A tyrosine, set in a strand among small side chains and other aromatic rings, was the landmark of this site. It belonged to our target, a YwqK family antitoxin from a toxin-antitoxin system of a Hydrogenedentes bacterium.

Here was the target sequence: MAAKKSKPAPFVKYHRDGTVWAKGQTVDGAPVGYWEWFRKDGVIMRSGYFDENGAQTGEWTTYNRNGDVYKVTSVKSKPPRPKRK

The binder was an antibody Fv, and it began like this: VH: DVQLQESGPSLVKPSQTLSLTCSVTGDSITNAHWSWIRKFPGNRLEYMGFVIFRRGTYYNPSLKSRISITRDTSKNQYYLDLNSVTTEDTATYYCANYPLFYWGQGTLVTVSA VL: DIVLTQSPATLSVTPGNSVSLSCRASQSVSDKLHWYQQKSHESPRLLIKYASTLESGIPSRFSGSGSGTDFTLSINSVETEDFGMYFCQQSDDVPLTFGGGTKLEIK

In silico complex, binder last:
Amino acid sequence: MAAKKSKPAPFVKYHRDGTVWAKGQTVDGAPVGYWEWFRKDGVIMRSGYFDENGAQTGEWTTYNRNGDVYKVTSVKSKPPRPKRK
Amino acid sequence: DVQLQESGPSLVKPSQTLSLTCSVTGDSITNAHWSWIRKFPGNRLEYMGFVIFRRGTYYNPSLKSRISITRDTSKNQYYLDLNSVTTEDTATYYCANYPLFYWGQGTLVTVSA
Amino acid sequence: DIVLTQSPATLSVTPGNSVSLSCRASQSVSDKLHWYQQKSHESPRLLIKYASTLESGIPSRFSGSGSGTDFTLSINSVETEDFGMYFCQQSDDVPLTFGGGTKLEIK
């Protein structure tokens, strides 16, 4: 049985006033998957994705003070490495 | 291996809500932004909006008061509701990922009395 | 909204000849310009992403070039299966927008 990374663990970090600053999940301390960041008033300011190596990937979105989408940036994916079978 | 498939009624009466489902296989809908697009008679394409894994959405301002895009991660599906339709909403509706690299087959919805 | 203007609207070609299709954006979209083929009653088929990157499974006779506002799709030695509609699409800003299309037809 091949060694595998730990299961993703939920992660939440807070602003000084106790409101949510960031939430997502980590594997071995590295961010993975979908993540959100928030202003102190609870309005989302950014969201994005991390790959299995903790690098930014996919769509990264910024939001205005009303929580509306302001900008979407796609991170170009690298060519996939051949999968072992 | 990502496949998207639209489903829903092909005929909707004016003033009703057009409701469609996109079923996604080969990937989890938690991994991307998911879009709805429509193609009118005459081949004009219109981007309608997207949903993000959580509750975040973007709607084309031309549709903002009438459109709702939602999702159900347990079914790996996302949905389009377009309220108060008129005959001008007759189009082929597509689901797709963002930034539109994978498309469903499309479903023609006709709005007619 | 970013307007994409495609030209010509119709392009007639004899199979075996080469063609170029133009897409001009109303403002810079950097390299975030993508090309699709769409045949009657089918969904769009991605050909080129990010101006010049050929999508896996697309024949090498297709190529893309340009950046900023001026983009070109080239088809070297057109084959009979290449006839149909071609459109460009930008992903630099929301809403995503599409060109009006170029119809490639047999001469």
């Amino acid at each position: 049985m091949a060694a595998k990374k730990s299961k993703p663990a939920p992660f939440v970090k807070y602003h000084r006033d106790g409101t949510v600053w960031a939430k997502g999940q980590t594997v071995d301390g590295a961010p993975v998957g979908y993540w959100e960041w928030f202003r102190k008033d609870g309005v989302i300011m950014r969201s994005g994705y991390f790959d299995e190596n903790g690098a930014q990937t996919g769509e990264w979105t910024t939001y205005n003070r009303n929580g509306d989408v302001y900008k979407v940036t796609s991170v170009k994916s690298k060519p996939p490495r051949p999968k072992r079978k | 291996d990502v496949q998207l498939q639209e489903s829903g009624p092909s005929l909707v009466k004016p003033s009703q809500t057009l409701s469609l489902t996109c079923s996604v296989t080969g990937d989890s809908i938690t991994n991307a932004h998911w879009s709805w697009i429509r193609k009118f008679p005459g081949n004009r394409l219109e981007y309608m909006g997207f949903v993000i894994f959580r509750r975040g959405t973007y709607y084309n301002p031309s549709l903002k008061s009438r459109i709702s895009i939602t999702r159900d991660t347990s079914k790996n599906q996302y949905y389009l509701d377009l309220n108060s339709v008129t005959t001008e909403d007759t189009a082929t509706y597509y689901c797709a990922n963002y930034p539109l690299f994978y498309w469903g087959q499309g479903t023609l919805v006709t709005v007619s009395a | 909204d970013i307007v994409l203007t495609q030209s010509p609207a119709t392009l007639s070609v004899t199979p075996g000849n080469s063609v170029s299709l133009s897409c001009r954006a109303s403002q810079s979209v950097s390299d975030k310009l993508h090309w699709y083929q769409q045949k009657s009653h089918e969904s769009p088929r991605l050909l080129i992403k990010y101006a010049s990157t050929l999508e896996s499974g697309i024949p090498s006779r297709f190529s893309g070039s340009g950046s900023g506002t001026d983009f070109t799709l080239s088809i070297n030695s057109v084959e009979t299966e290449d006839f149909g509609m071609y459109f460009c699409q930008q992903s630099d800003d929301v809403p995503l927008t599409f060109g009006g299309g170029t119809k490639l037809e047999i001469k």

Every structure and every change in binding here was predicted by a computational model, and none was observed in an experiment. HC and LC mark the binder's heavy and light chains, each numbered sequentially.

That tyrosine was target Y49. It hydrogen-bonded to the backbone of HC A32 and to HC H33, both in CDR-H1. In CDR-H2, HC I52, F53 and R54 gathered around target Y34, while HC F50 and Y58 covered target V69. HC Y98, in CDR-H3, lay against target E59 and V72. The light chain formed salt bridges, LC D31 with target K76 and LC D92 with target K71. Each round edited the best design so far, which we'll call the template.

Round one changed HC I to R at position 52 and HC Y to F at position 98, and it ranked far lower than the template. The isoleucine had rested on target Y34 and Y63. The variant could not be placed reliably, so its contacts were unknown. A charge may have been unwelcome among those rings, though the hydroxyl lost at HC 98 could also have mattered.

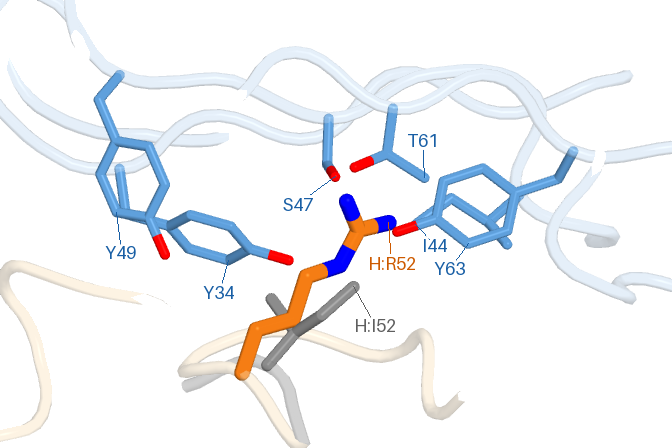
HC I to R at position 52, overlaid on the template's pose near target Y34 and Y63, with the old side chain gray, the new one orange and target residues blue. Dashes in these pictures mark polar contacts in a single prediction; a bond that most other predictions lack is treated as absent in the text.

In round two, HC Y to D at position 98 came with LC S to K at position 91. The pair was predicted to bind far worse and gave no dependable pose. An aspartate beside target E59 could have been repelled, and a lysine in CDR-L3 could have crowded target V72, which the serine had only grazed.

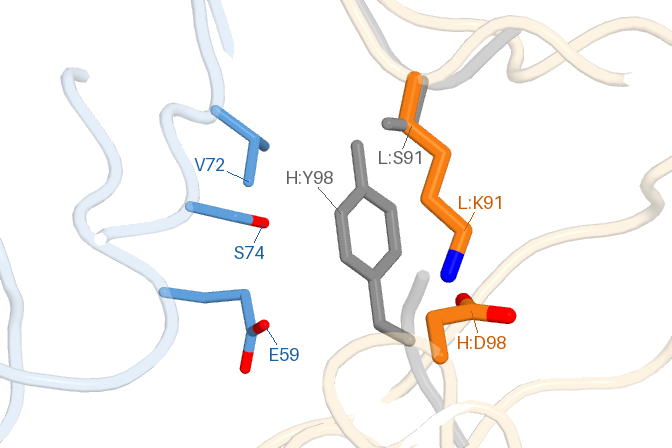
LC S to K at position 91 and HC Y to D at position 98, overlaid on the template's pose near target E59, V72 and S74.

Round three tried HC I to L at position 52 and HC R to K at position 54, and it scored below the template. Both original residues had leaned on target Y34, and where their replacements sat was uncertain. Since the edits preserved hydrophobicity and charge, side-chain shape probably mattered at one position or both.

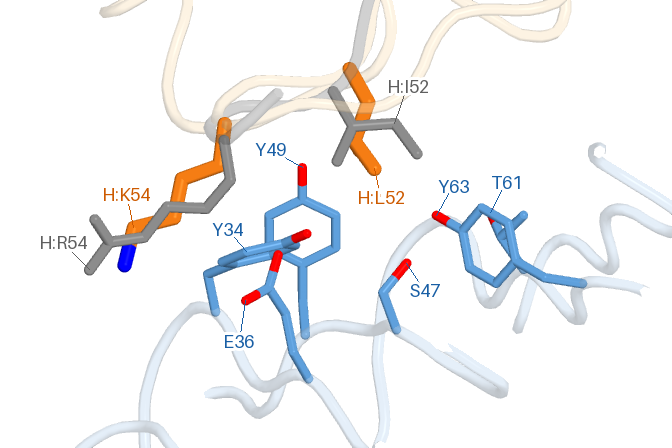
HC I to L at position 52 and R to K at position 54, with target Y34, E36 and Y63.

Next came HC Y to W at position 58 and LC D to W at position 92, which made a far poorer predicted binder. The tyrosine had covered target V69, and the aspartate had held target K71 through both its charge and a backbone hydrogen bond. Tryptophan could not supply that charge, but without a trustworthy pose the cause stayed open.

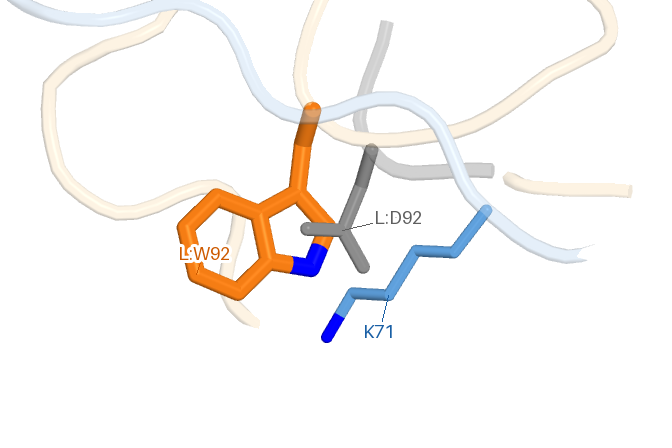
LC D to W at position 92, beside target K71.

Round five made HC Y to H at position 58 and LC D to T at position 92, and it ranked lower. Again the complex was too uncertain to read. With smaller residues also falling short opposite target V69 and K71, excess bulk alone seemed an unlikely explanation for both rounds.

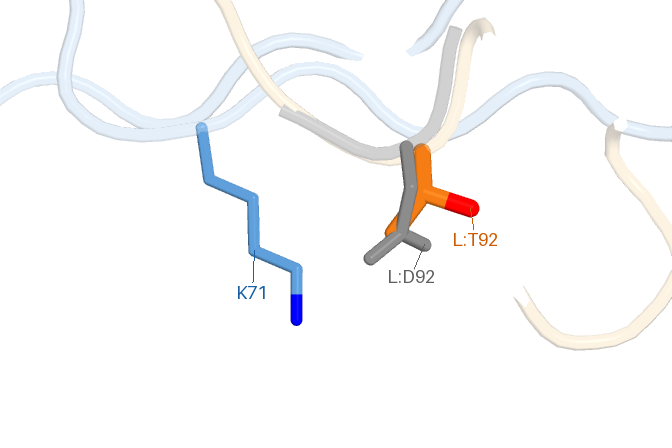
LC D to T at position 92, beside target K71.

Round six combined HC T to L at position 30 with LC V to L at position 94, and it was predicted to bind more tightly. Both positions lay at the rim. In CDR-H1, the threonine had brushed target Y34 and Y49, and the leucine brushed only Y49. In CDR-L3, old and new residues alike just reached target V69 and V72. LC D92 even lost its salt bridge to target K71, so the contacts did not explain the gain. Both leucines entered the template.

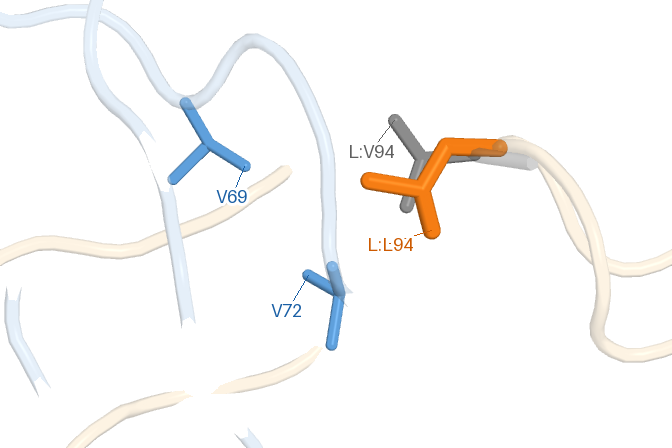
LC V to L at position 94, near target V69 and V72.

In round seven, HC F to P at position 53 and HC T to V at position 57 scored far above that template. By then the phenylalanine made only glancing contact with target Y34, and the proline made similarly light contact with target Y49. HC 57 skimmed target V69 before and after. Perhaps the edits favored a suitable shape of CDR-H2, since proline restricts the backbone, but neither was tested alone. Both were carried forward.

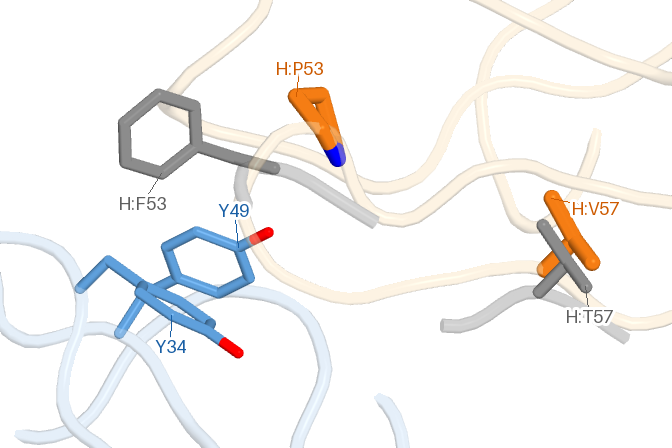
HC F to P at position 53 and T to V at position 57, with target Y34 and Y49.

Round eight changed HC I to L at position 52 and HC R to T at position 55, and it was predicted to bind far more weakly. In the template, HC R55 now formed a salt bridge with target E36 and stretched across target I44 and Y63. Threonine hardly reached E36. The leucine, meanwhile, traded target Y34 for Y63. HC P53 settled onto target Y34 and Y49, which was apparently too little compensation.

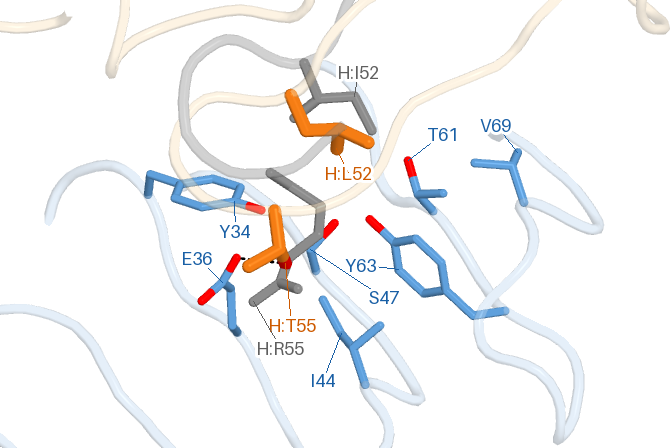
HC I to L at position 52 and R to T at position 55, among target Y34, E36, I44 and Y63.

Round nine paired HC H to M at position 33 with LC K to D at position 32, giving a better predicted binder. Methionine gave up the histidine's hydrogen bonds to target Y49 and T61, but stayed against Y49 and E59 and also reached V72. HC I52 picked up contact with target T61. In CDR-L1, a lysine with no steady partner became an aspartate salt-bridged to target K76. Broader nonpolar packing, better matched charges or both could have helped, and both edits joined the template.

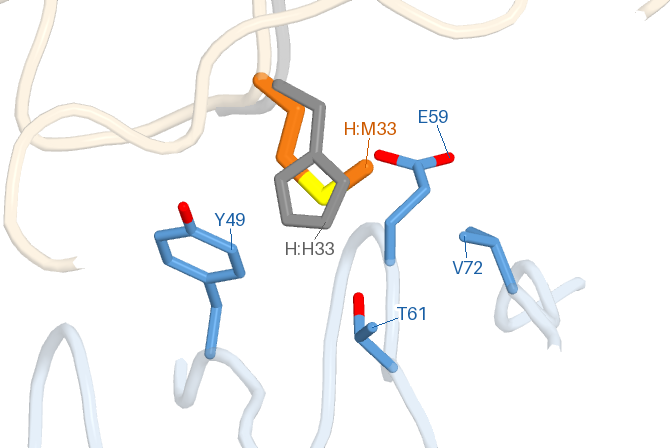
HC H to M at position 33, with target Y49, E59, T61 and V72.

In round ten, HC F to L at position 50 and HC Y to S at position 58 ranked far lower. The phenylalanine had spanned target V69 and V72, whereas leucine made no lasting contact. Serine still touched target V69. Uncovering those valines was the likely cost, although the loss of either ring could have contributed.

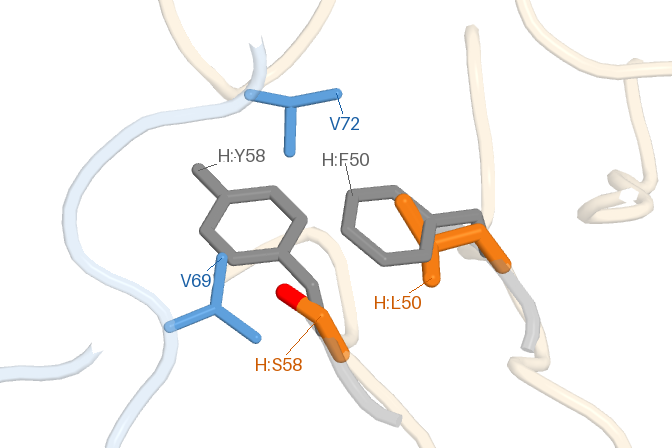
HC F to L at position 50 and Y to S at position 58, facing target V69 and V72.

Round eleven took HC R to G at position 55 and HC Y to M at position 58, and it scored far below the template. Methionine stayed on target V69, but glycine kept none of the arginine's contacts. HC R54 took over the salt bridge to target E36, HC I52 shifted from target Y34 and T61 to Y63, and HC M33 came off target Y49. This suggested that HC R55 offered packing and positioning as well as charge.

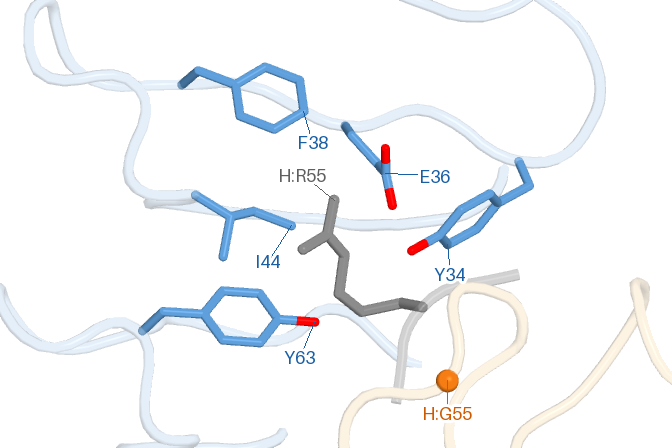
HC R to G at position 55, with target E36, I44 and Y63.

With HC I to P at position 52 and HC Y to S at position 58, round twelve was predicted to bind worse. Proline sat on target Y63 and V69 instead of Y34 and T61, while serine remained on V69. The interface rearranged: HC L30 gained a backbone hydrogen bond to target Y49, but HC M33 left that tyrosine, HC R55 left target Y63, and LC D92 lost its hydrogen bond to target K71. The isoleucine may have helped keep the binder seated.

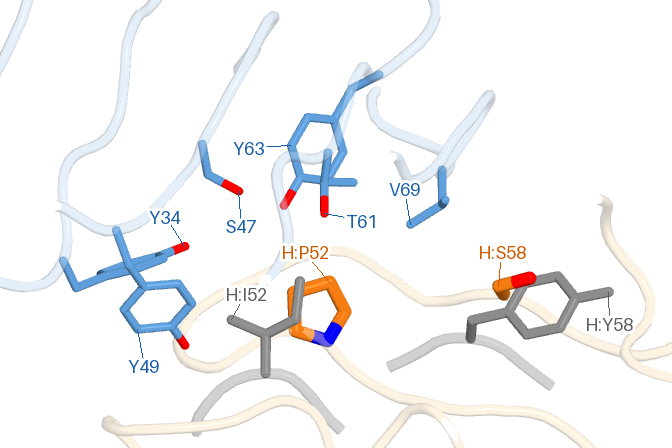
HC I to P at position 52 and Y to S at position 58, with target Y34, T61, Y63 and V69.

Round thirteen introduced HC Y to R at position 98 and LC D to L at position 92, and the result was a far poorer predicted binder. No reliable pose emerged. You might have expected arginine to pair with target E59, but the tyrosine had also covered the nonpolar target V72. As in round two, a charge at HC 98 may have suited that spot badly.

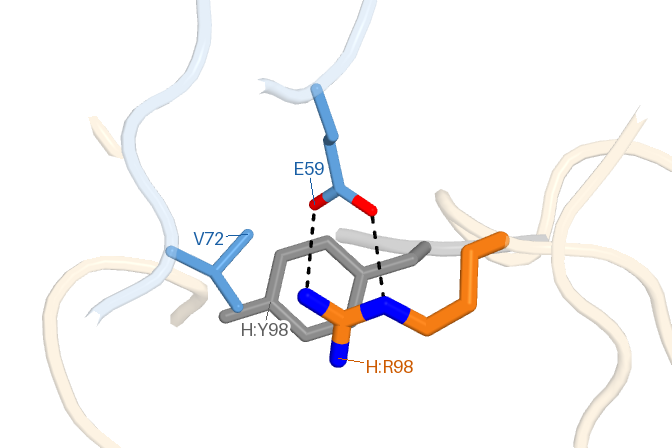
HC Y to R at position 98, beside target E59 and V72.

In round fourteen, HC A to S at position 32 and LC D to E at position 92 scored about level with the template. The backbone hydrogen bonds to target Y49 and K71 both survived, and the longer glutamate added a salt bridge to K71. That bridge seemed to be worth little, in keeping with round six. Neither edit was retained.

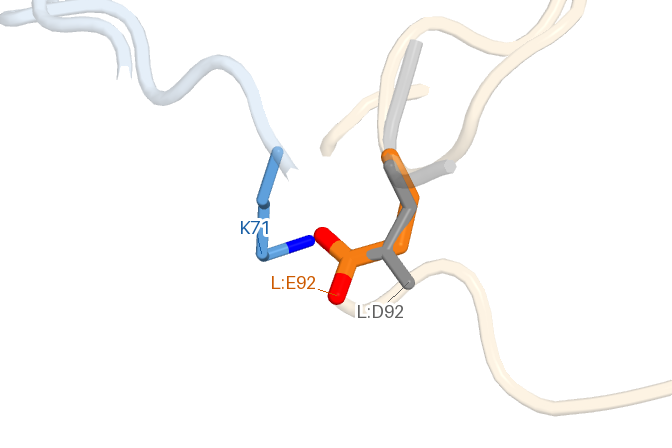
LC D to E at position 92, beside target K71.

Round fifteen made HC Y to V at position 98 and LC D to Y at position 92, and it ranked about the same. Valine kept contact with target E59 but not V72, while neighboring HC P99 came onto E59, perhaps making up the difference. The new tyrosine preserved the backbone hydrogen bond to target K71. The template stayed as it was.

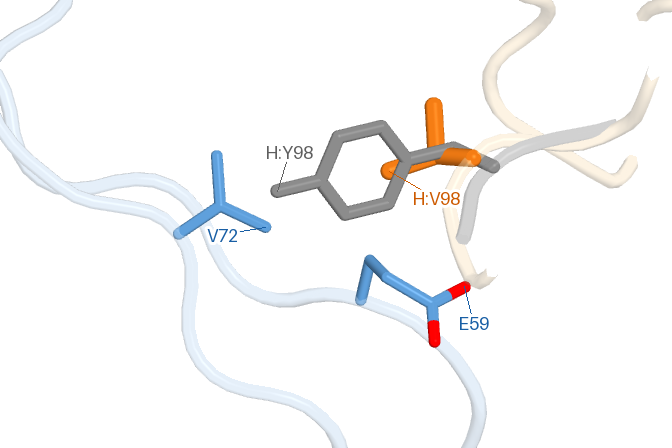
HC Y to V at position 98, beside target E59 and V72.

Round sixteen changed HC N to T at position 31 and LC Y to F at position 50, and it was predicted to bind about equally well. HC 31 only grazed target Y49 either way. In CDR-L2, phenylalanine stayed against target K76 and also met S74, so the tyrosine's hydroxyl appeared dispensable. These edits were not carried forward.

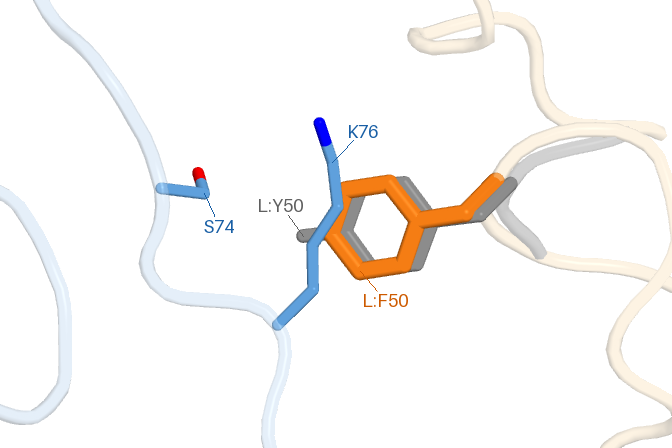
LC Y to F at position 50, with target S74 and K76.

The best design, then, was the template from round nine, predicted to bind far better than the start and with a confidently modelled interface. It carried HC L30, M33, P53 and V57, together with LC D32 and L94.

Here was its sequence: VH: DVQLQESGPSLVKPSQTLSLTCSVTGDSILNAMWSWIRKFPGNRLEYMGFVIPRRGVYYNPSLKSRISITRDTSKNQYYLDLNSVTTEDTATYYCANYPLFYWGQGTLVTVSA VL: DIVLTQSPATLSVTPGNSVSLSCRASQSVSDDLHWYQQKSHESPRLLIKYASTLESGIPSRFSGSGSGTDFTLSINSVETEDFGMYFCQQSDDLPLTFGGGTKLEIK

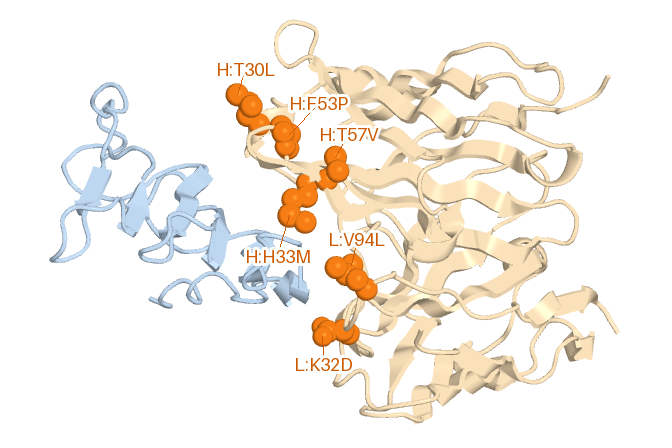
The whole final complex, with the target pale blue, the binder pale orange and side chains that differ from the start as orange spheres.

So what did this target want? Edits always came in pairs, which makes each single-position preference an inference. The predictions favored a nonpolar center: methionine at HC 33 over target Y49, E59 and V72, isoleucine at HC 52 on target Y34 and T61, and aromatic rings at HC 50 and 58 around target V69. They favored an uncharged residue at HC 98, where valine could stand in for tyrosine. With little direct contact, proline and valine at HC 53 and 57 were favored together, as were leucines at HC 30 and LC 94.

Around that center, the predictions favored complementary charges, with arginine at HC 55 reaching target E36 and aspartates at LC 31 and 32 meeting target K76, beside a ring at LC 50. HC 32 and LC 92 made backbone hydrogen bonds to target Y49 and K71 and tolerated some change of side chain. The designs to avoid, by these predictions, were those that replaced HC I52, shortened HC R55, swapped out HC F50 or Y58, or put a charge at HC 98.